# A nanobody against a Thermaceae cytidine deaminase

A glutamate projects from a helix near the N-terminus of cytidine deaminase from Thermaceae, offering a negative charge beside two leucines. This helix and a nearby strand form most of the site considered here. All structures and binding outcomes below come from computer prediction, not from experiment.

Target sequence: MPETPQDVLELLQTLLQRAYAPYSRYSVAAVVRSKSGRLYGGVNVENAAYPLSRCAEQSAVLQMVSAGEREIAEVWVMSRGQRPATPCGGCRQVLIEFAPPSLPVHCLSSEGTALHITLGELLPYSFTRSYLEED

Starting nanobody: QVKLQESGGGLVQPGGSLRLSCASSVPVSILFANGWYRQAPGKQRELVAGIDDFDITTYADSVKGRFTISRDDAKNTVFLQMNSLTTEDTAVYYCNAIKNERGPYNIYWGQGTQVTVSS

Predicted starting complex, target first:
Amino acid sequence: MPETPQDVLELLQTLLQRAYAPYSRYSVAAVVRSKSGRLYGGVNVENAAYPLSRCAEQSAVLQMVSAGEREIAEVWVMSRGQRPATPCGGCRQVLIEFAPPSLPVHCLSSEGTALHITLGELLPYSFTRSYLEED
Amino acid sequence: QVKLQESGGGLVQPGGSLRLSCASSVPVSILFANGWYRQAPGKQRELVAGIDDFDITTYADSVKGRFTISRDDAKNTVFLQMNSLTTEDTAVYYCNAIKNERGPYNIYWGQGTQVTVSS
């Protein structure tokens, strides 16, 4: 399904206005749909100490897990501008903890362009729980 | 549960104006965001205008400068003022609301109101 539901787009556009990105000015919002069908949202929150910054995807996952759910069925990420940004490497690692590599990840720009891709395509050879169970 | 009821649609000549109302069964002040959408025959529903709980507004390019979204907390109502209407604005108009339900976001829709702009 290449088109994003209109209600998810509205939620992303609203959340995007709430991103805290004073240093990069690169605002990002994310929505995750849990396996039960519920929607959770988040925005990036930058820190002057850049390694302490938190991505929008992580923010959304934290809301989902805090509500008692641990399985992601679908993810949308929206960045401000004309070109959709993909999740950063750290955000990809956050997602793989709660989703299979087949997870649909929809990278959207606020101006309507899109890239539809799977988590496995974004994070090949990922470090997962299975590596901790080897050796 | 949020219930939404649109009103104010009808037939209008090109260049005319209409004001749509969306009455909410809950205070609009507890809603995360409200939106007006439209769907013309054979087309997909599209966002026309949105407003959030800080009164930040957004508009589709096709309606900028002609349409204004607003909220009235006292009346628990969201409005869409539509000016300088053209036949391209003919559609069923829907309001929606987004509410955070102590974690997840839920989205509620009205049943729609017809706007017809005819020469």
């Amino acid at each position: 399904m290449p088109e994003t539901p209109q209600d998810v787009l509205e939620l992303l556009q609203t959340l995007l206005q709430r991103a805290y990105a004073p240093y990069s000015r690169y605002s990002v919002a994310a929505v995750v749909r849990s396996k039960s069908g519920r929607l959770y949202g988040g925005v990036n929150v930058e820190n002057a100490a850049y390694p302490l910054s938190r991505c929008a995807e992580q923010s959304a996952v934290l809301q989902m897990v805090s509500a008692g759910e641990r399985e992601i069925a679908e993810v949308w990420v929206m960045s401000r501008g004309q070109r959709p940004a993909t999740p950063c490497g750290g955000c990809r690692q956050v997602l793989i903890e709660f989703a299979p590599p087949s997870l649909p990840v929809h990278c959207l720009s606020s101006e309507g362009t899109a890239l539809h891709i799977t988590l496995g395509e974004l994070l090949p050879y990922s470090f997962t729980r299975s590596y901790l169970e080897e050796d | 549960q949020v219930k939404l009821q649109e009103s104010g649609g009808g037939l209008v000549q090109p260049g005319g104006s209409l004001r749509l109302s969306c009455a909410s069964s809950v205070p609009v002040s507890i809603l995360f965001a409200n939106g007006w959408y439209r769907q013309a025959p054979g087309k997909q529903r599209e966002l026309v205008a949105g407003i959030d709980d800080f009164d930040i507004t957004t508009y589709a390019d096709s309606v900028k400068g002609r349409f204004t979204i607003s909220r009235d907390d006292a009346k628990n109502t969201v409005f869409l003022q539509m000016n300088s209407l053209t036949t391209e604005d003919t559609a069923v108009y829907y309001c929606n609301a987004i509410k955070n339900e102590r974690g997840p976001y839920n989205i509620y829709w009205g049943q729609g109101t017809q706007v017809t702009v005819s020469s």

Numbering runs sequentially along each chain and follows no antibody scheme. The glutamate, target E10, initially hydrogen-bonds to binder Y37, N96 and the backbone of G35. Binder F32 rests against target L11, T14, L15 and R18, while binder D52 and D53 form salt bridges with R18. CDR3 reaches the target strand at R38, L39 and Y40. Each mutant is made from, and compared with, the best design so far, called the incumbent.

1. The nanobody receives two CDR3 replacements, G to Q at position 103 and P to I at position 104. Predicted affinity falls sharply. G103 originally grazes target L39 and Y40, and P104 lies against R38 and Y40. The mutant has no reliable pose, so its contacts cannot be read. Larger side chains may crowd the strand or reshape the loop, but neither replacement can be singled out.

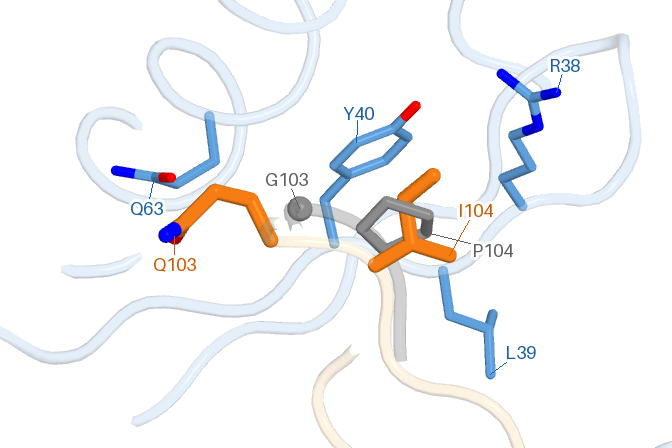
Replacements P to I at 104 and G to Q at 103 beside target R38, L39, Y40 and Q63, with old side chains gray, new ones orange and target residues blue. Throughout, dashed lines are the polar contacts of just the one model drawn; the text goes by what most predictions agree on, which may be fewer bonds.

2. With P to A at position 104, the mutant is predicted to bind better and becomes the incumbent. Alanine keeps proline's contacts with target R38 and Y40, while binder Y105 gains packing against Y40 and binder D52 against T14. Removing the proline ring may let the loop settle more comfortably along the strand.

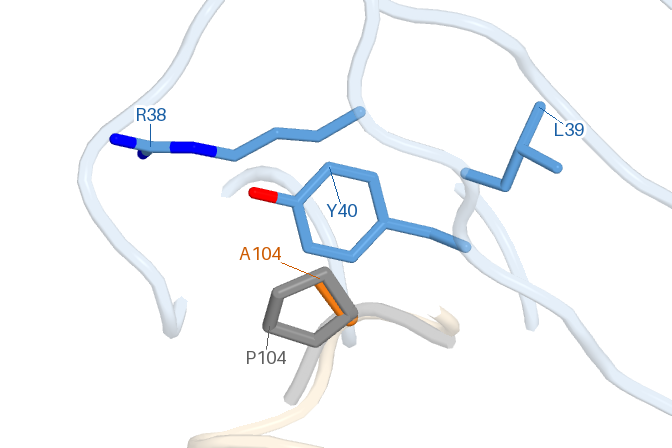
Replacement P to A at 104, with target R38, L39 and Y40.

3. Three CDR3 replacements, N to S at position 96, R to Q at position 102 and Y to D at position 105, are together computed to be strongly unfavorable. No dependable pose emerges. In the incumbent, N96 hydrogen-bonds to target E10 and R102 only brushes A67. Y105 packs against target L11, L39, Y40 and G41 and shares a backbone hydrogen bond with L39. A charged aspartate in that largely nonpolar niche is a plausible cause, though it is not tested alone.

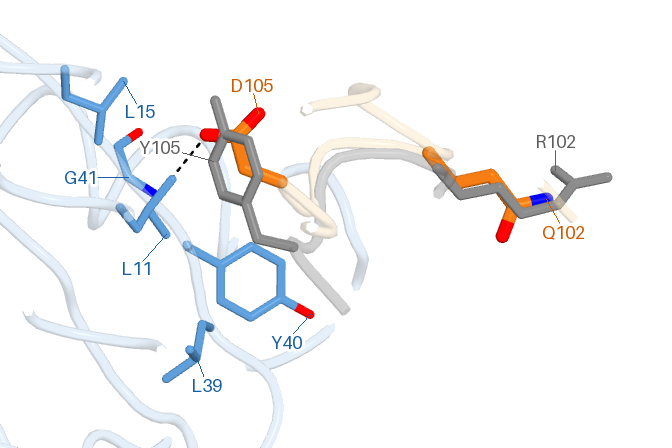
Replacements Y to D at 105 and R to Q at 102, with target L11, L15, L39, Y40 and G41.

4. A to L at position 33 in CDR1 accompanies F to R at position 54 in CDR2. Predicted affinity rises, and both replacements are kept. Leucine packs against target E10, which alanine scarcely reaches, and binder L47 joins it, although the F32 contact with target L15 and the I98 contact with E10 lapse. R54 lies against target R18 as phenylalanine does, but brings like charges together. The leucine is thus the likelier contributor, perhaps by covering the glutamate's hydrocarbon stem.

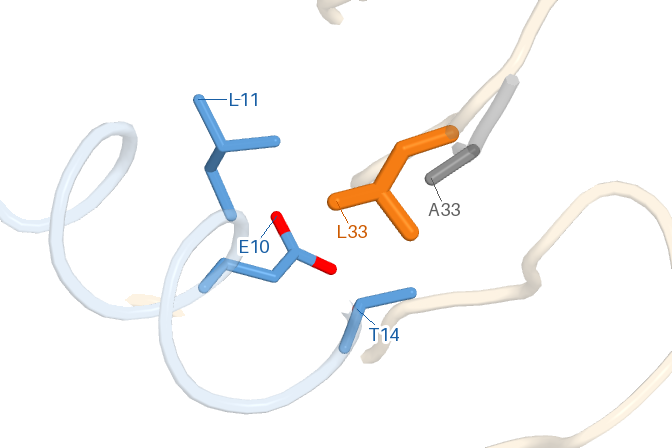
Replacement A to L at 33, with target E10, L11 and T14.

5. After F to L at position 32, the nanobody is predicted to bind far worse. Phenylalanine spans target L11, T14 and R18, whereas leucine makes only glancing contact with L11 and R18. Hydrophobicity alone appears insufficient: this face of the helix seems to need the ring's reach and breadth.

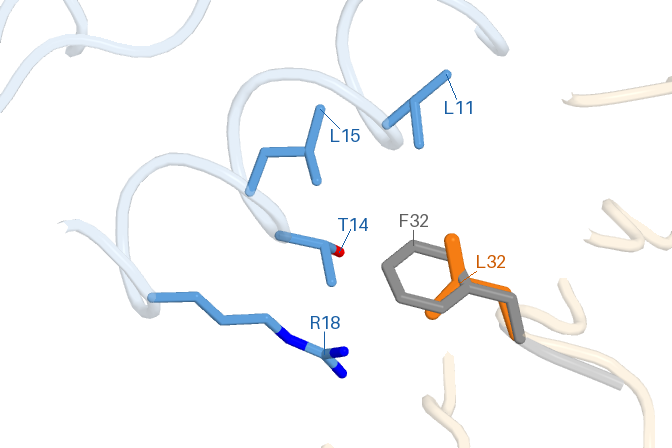
Replacement F to L at 32, with target L11, T14, L15 and R18.

6. This mutant combines I to V at position 51, D to Y at position 53 and A to V at position 104. Its predicted affinity falls. Position 51 has no lasting target contact either way, and valine at 104 retains target R38 and Y40. Y53 packs against target T14 and R18 and hydrogen-bonds to R18, but the salt bridges from both D53 and D52 disappear. The new contacts may not repay the lost charge pairing, although either valine could also carry a cost.

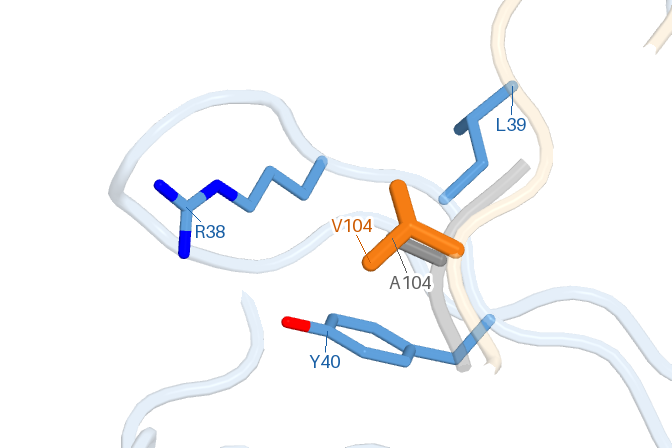
Replacement A to V at 104, with target R38, L39 and Y40.

7. T to K at position 58, together with R to N at position 102, is computed to be favorable, giving a new incumbent. Threonine in CDR2 hardly meets target E10, but the longer, positive lysine forms a salt bridge with it. Binder L47 also gains contact with target Q6. Position 102 merely skims target A67 before and after, so the charge pair is the more probable explanation.

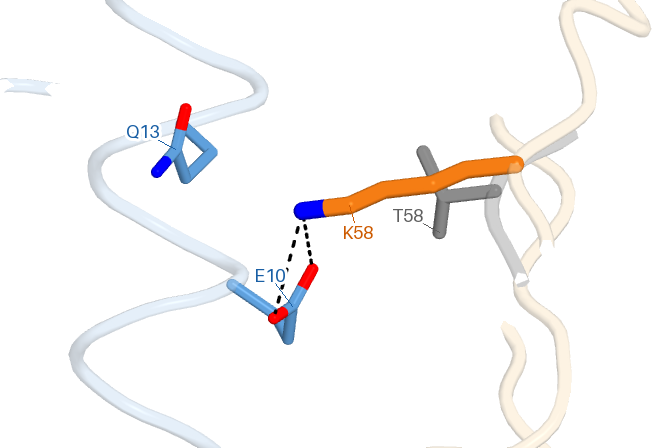
Replacement T to K at 58, with target E10 and Q13.

8. L to A at position 33 and K to T at position 58 restore two starting residues, and predicted affinity falls steeply. The leucine's packing and the lysine's salt bridge at target E10 both go. Binder L47 loses Q6 and E10, and binder W109 loses a hydrogen bond to target D7. Binder Y37 and N96 regain hydrogen bonds to E10, but these apparently cannot compensate.

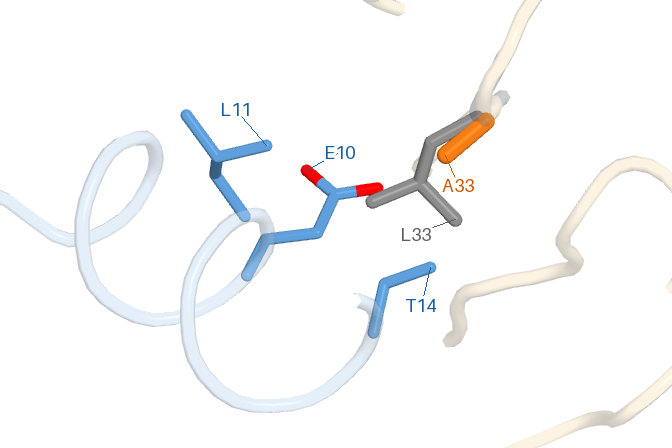
Replacement L to A at 33, with target E10, L11 and T14.

9. Pairing I to T at position 56 with N to Q at position 100 leaves predicted affinity about the same. Position 56 stays clear of the target, Q100 just grazes target Q63, and binder L47 slips off Q6. Both replacements seem too peripheral to matter, and the incumbent stands.

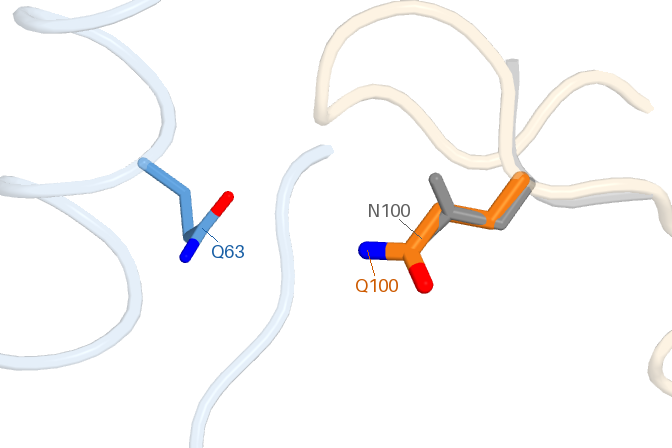
Replacement N to Q at 100, with target Q63.

10. On its own, N to Q at position 100 is computed to be roughly neutral and is not adopted. Neither amide holds a persistent contact with the target, so the extra methylene presumably has nothing to engage.

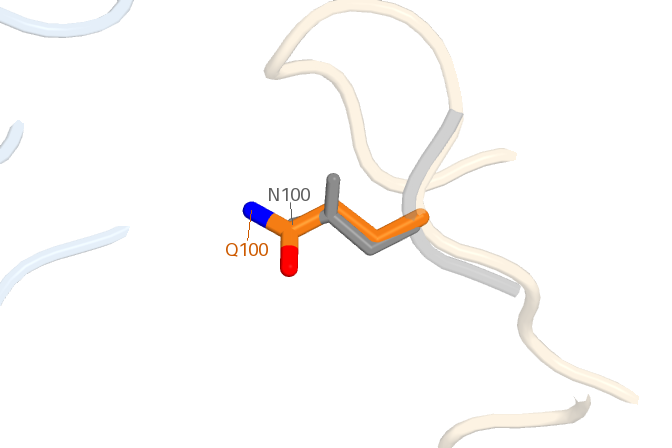
Replacement N to Q at 100, with no target residue near enough to be drawn.

11. A mutant carrying F to L at position 32 and A to P at position 104 is predicted to bind much worse. Leucine keeps only target T14 of the ring's three partners, and binder R54 loses its packing on R18. Proline still meets target R38 and Y40. The result agrees with mutants 2 and 5, where each of these residues is the poorer choice.

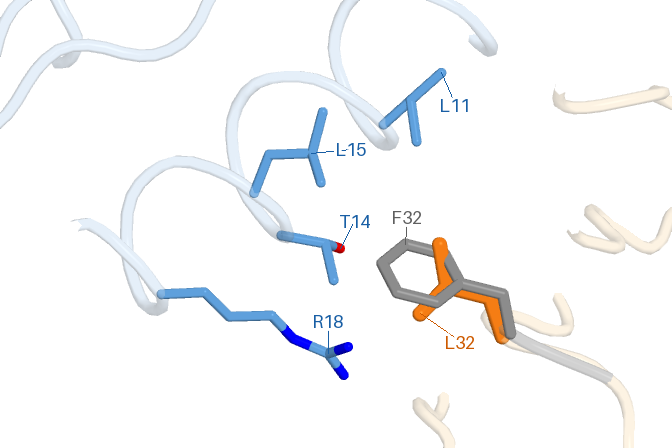
Replacement F to L at 32, with target L11, T14, L15 and R18.

12. With K to Y at position 58 and A to V at position 104, predicted affinity falls markedly. Tyrosine makes no sustained contact in place of the salt bridge to target E10, while valine preserves contact with R38 and Y40. The missing charge is the evident suspect, but V104 also appears in mutant 6 and cannot be cleared.

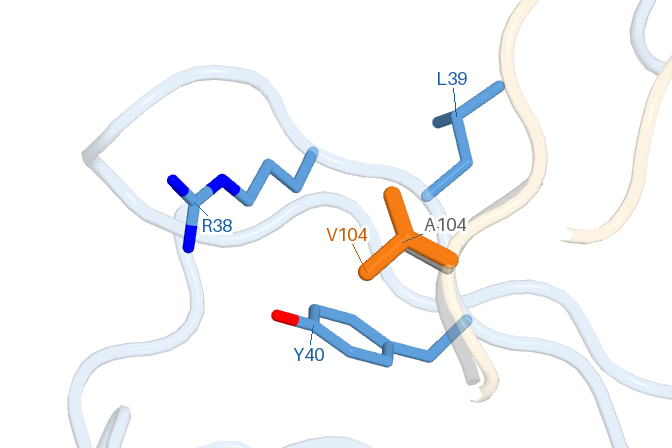
Replacement A to V at 104, with target R38, L39 and Y40.

13. L to V at position 33 is computed to be unfavorable. Valine still packs against target E10 and adds T14, yet binder K58 loses its salt bridge and binder L47 loses Q6 and E10. Leucine's length may support the surrounding arrangement in a way that the shorter, β-branched valine cannot.

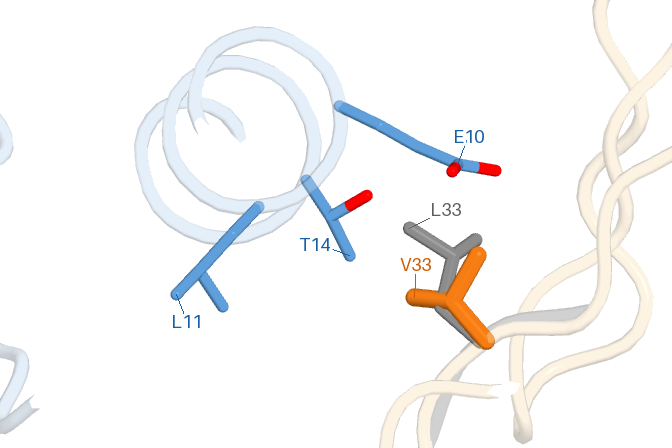
Replacement L to V at 33, with target E10, L11 and T14.

14. R to Q at position 54 and Y to F at position 105 produce little change in predicted affinity, so the incumbent remains. Glutamine removes the like charge near target R18 but also most of the packing there. F105 keeps target L11, G41 and the backbone bond to L39, exchanging Y40 for L15, while binder A104 loses R38. The tyrosine hydroxyl looks dispensable, unless the two replacements offset each other.

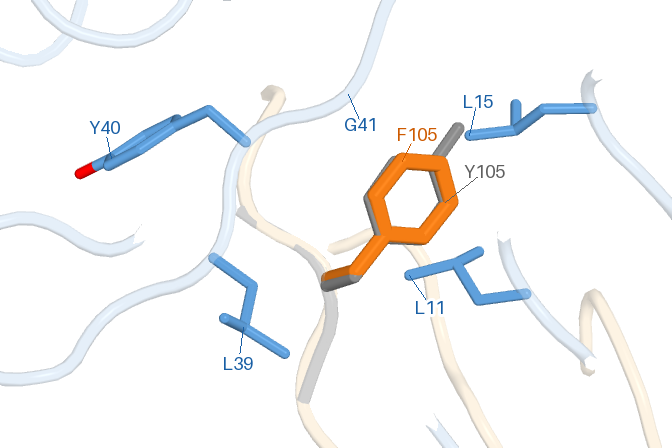
Replacement Y to F at 105, with target L11, L15, L39, Y40 and G41.

15. CDR3 takes K to R at position 99, N to Q at position 100 and I to S at position 107. Predicted affinity rises, and all three are retained. Positions 99 and 100 make no stable target contact. Serine trades isoleucine's packing on target D7 and L39 for a hydrogen bond to D7, while binder I98 gains packing on D7 and binder Y37 on E10. A hydroxyl plausibly suits the carboxylate better than a hydrocarbon does, though this replacement is not isolated.

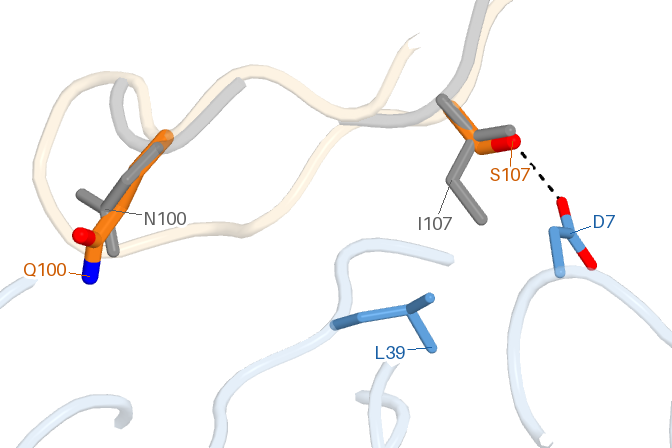
Replacements I to S at 107 and N to Q at 100, with target D7 and L39.

Mutant 15 is the best design overall, with a confidently modelled interface and far better predicted binding than the start. It carries L33, R54, K58, R99, Q100, N102, A104 and S107.

Final nanobody: QVKLQESGGGLVQPGGSLRLSCASSVPVSILFLNGWYRQAPGKQRELVAGIDDRDITKYADSVKGRFTISRDDAKNTVFLQMNSLTTEDTAVYYCNAIRQENGAYNSYWGQGTQVTVSS

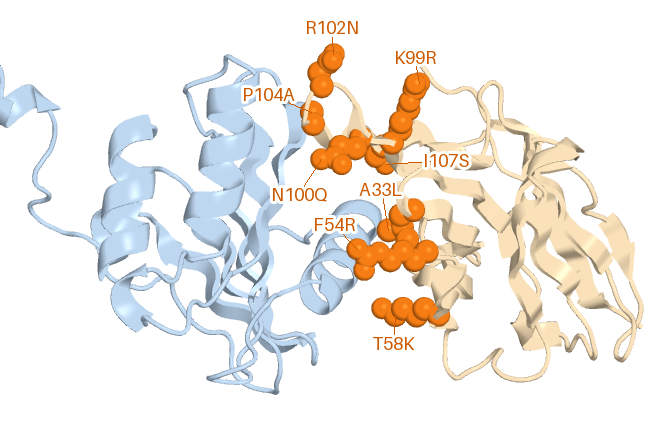
The final complex, with the target pale blue, the binder pale orange and side chains that differ from the start shown as orange spheres.

The predictions favor a binder that surrounds target E10 with a positive lysine at 58 and packing from L33, Y37 and L47. They favor phenylalanine at 32 across target L11, T14 and R18, and aspartates at 52 and 53 opposite R18. Along the target strand, they favor a small alanine at 104 and an aromatic ring at 105, whose backbone bonds to L39. Serine at 107 appears to suit target D7, while position 100 accepts either amide. The clearest replacements to avoid are leucine at 32, valine at 33 and proline at 104. On evidence from combined replacements, the predictions also discourage alanine at 33, aspartate at 105, larger residues at 103 and 104, and loss of the charge at 53 or 58.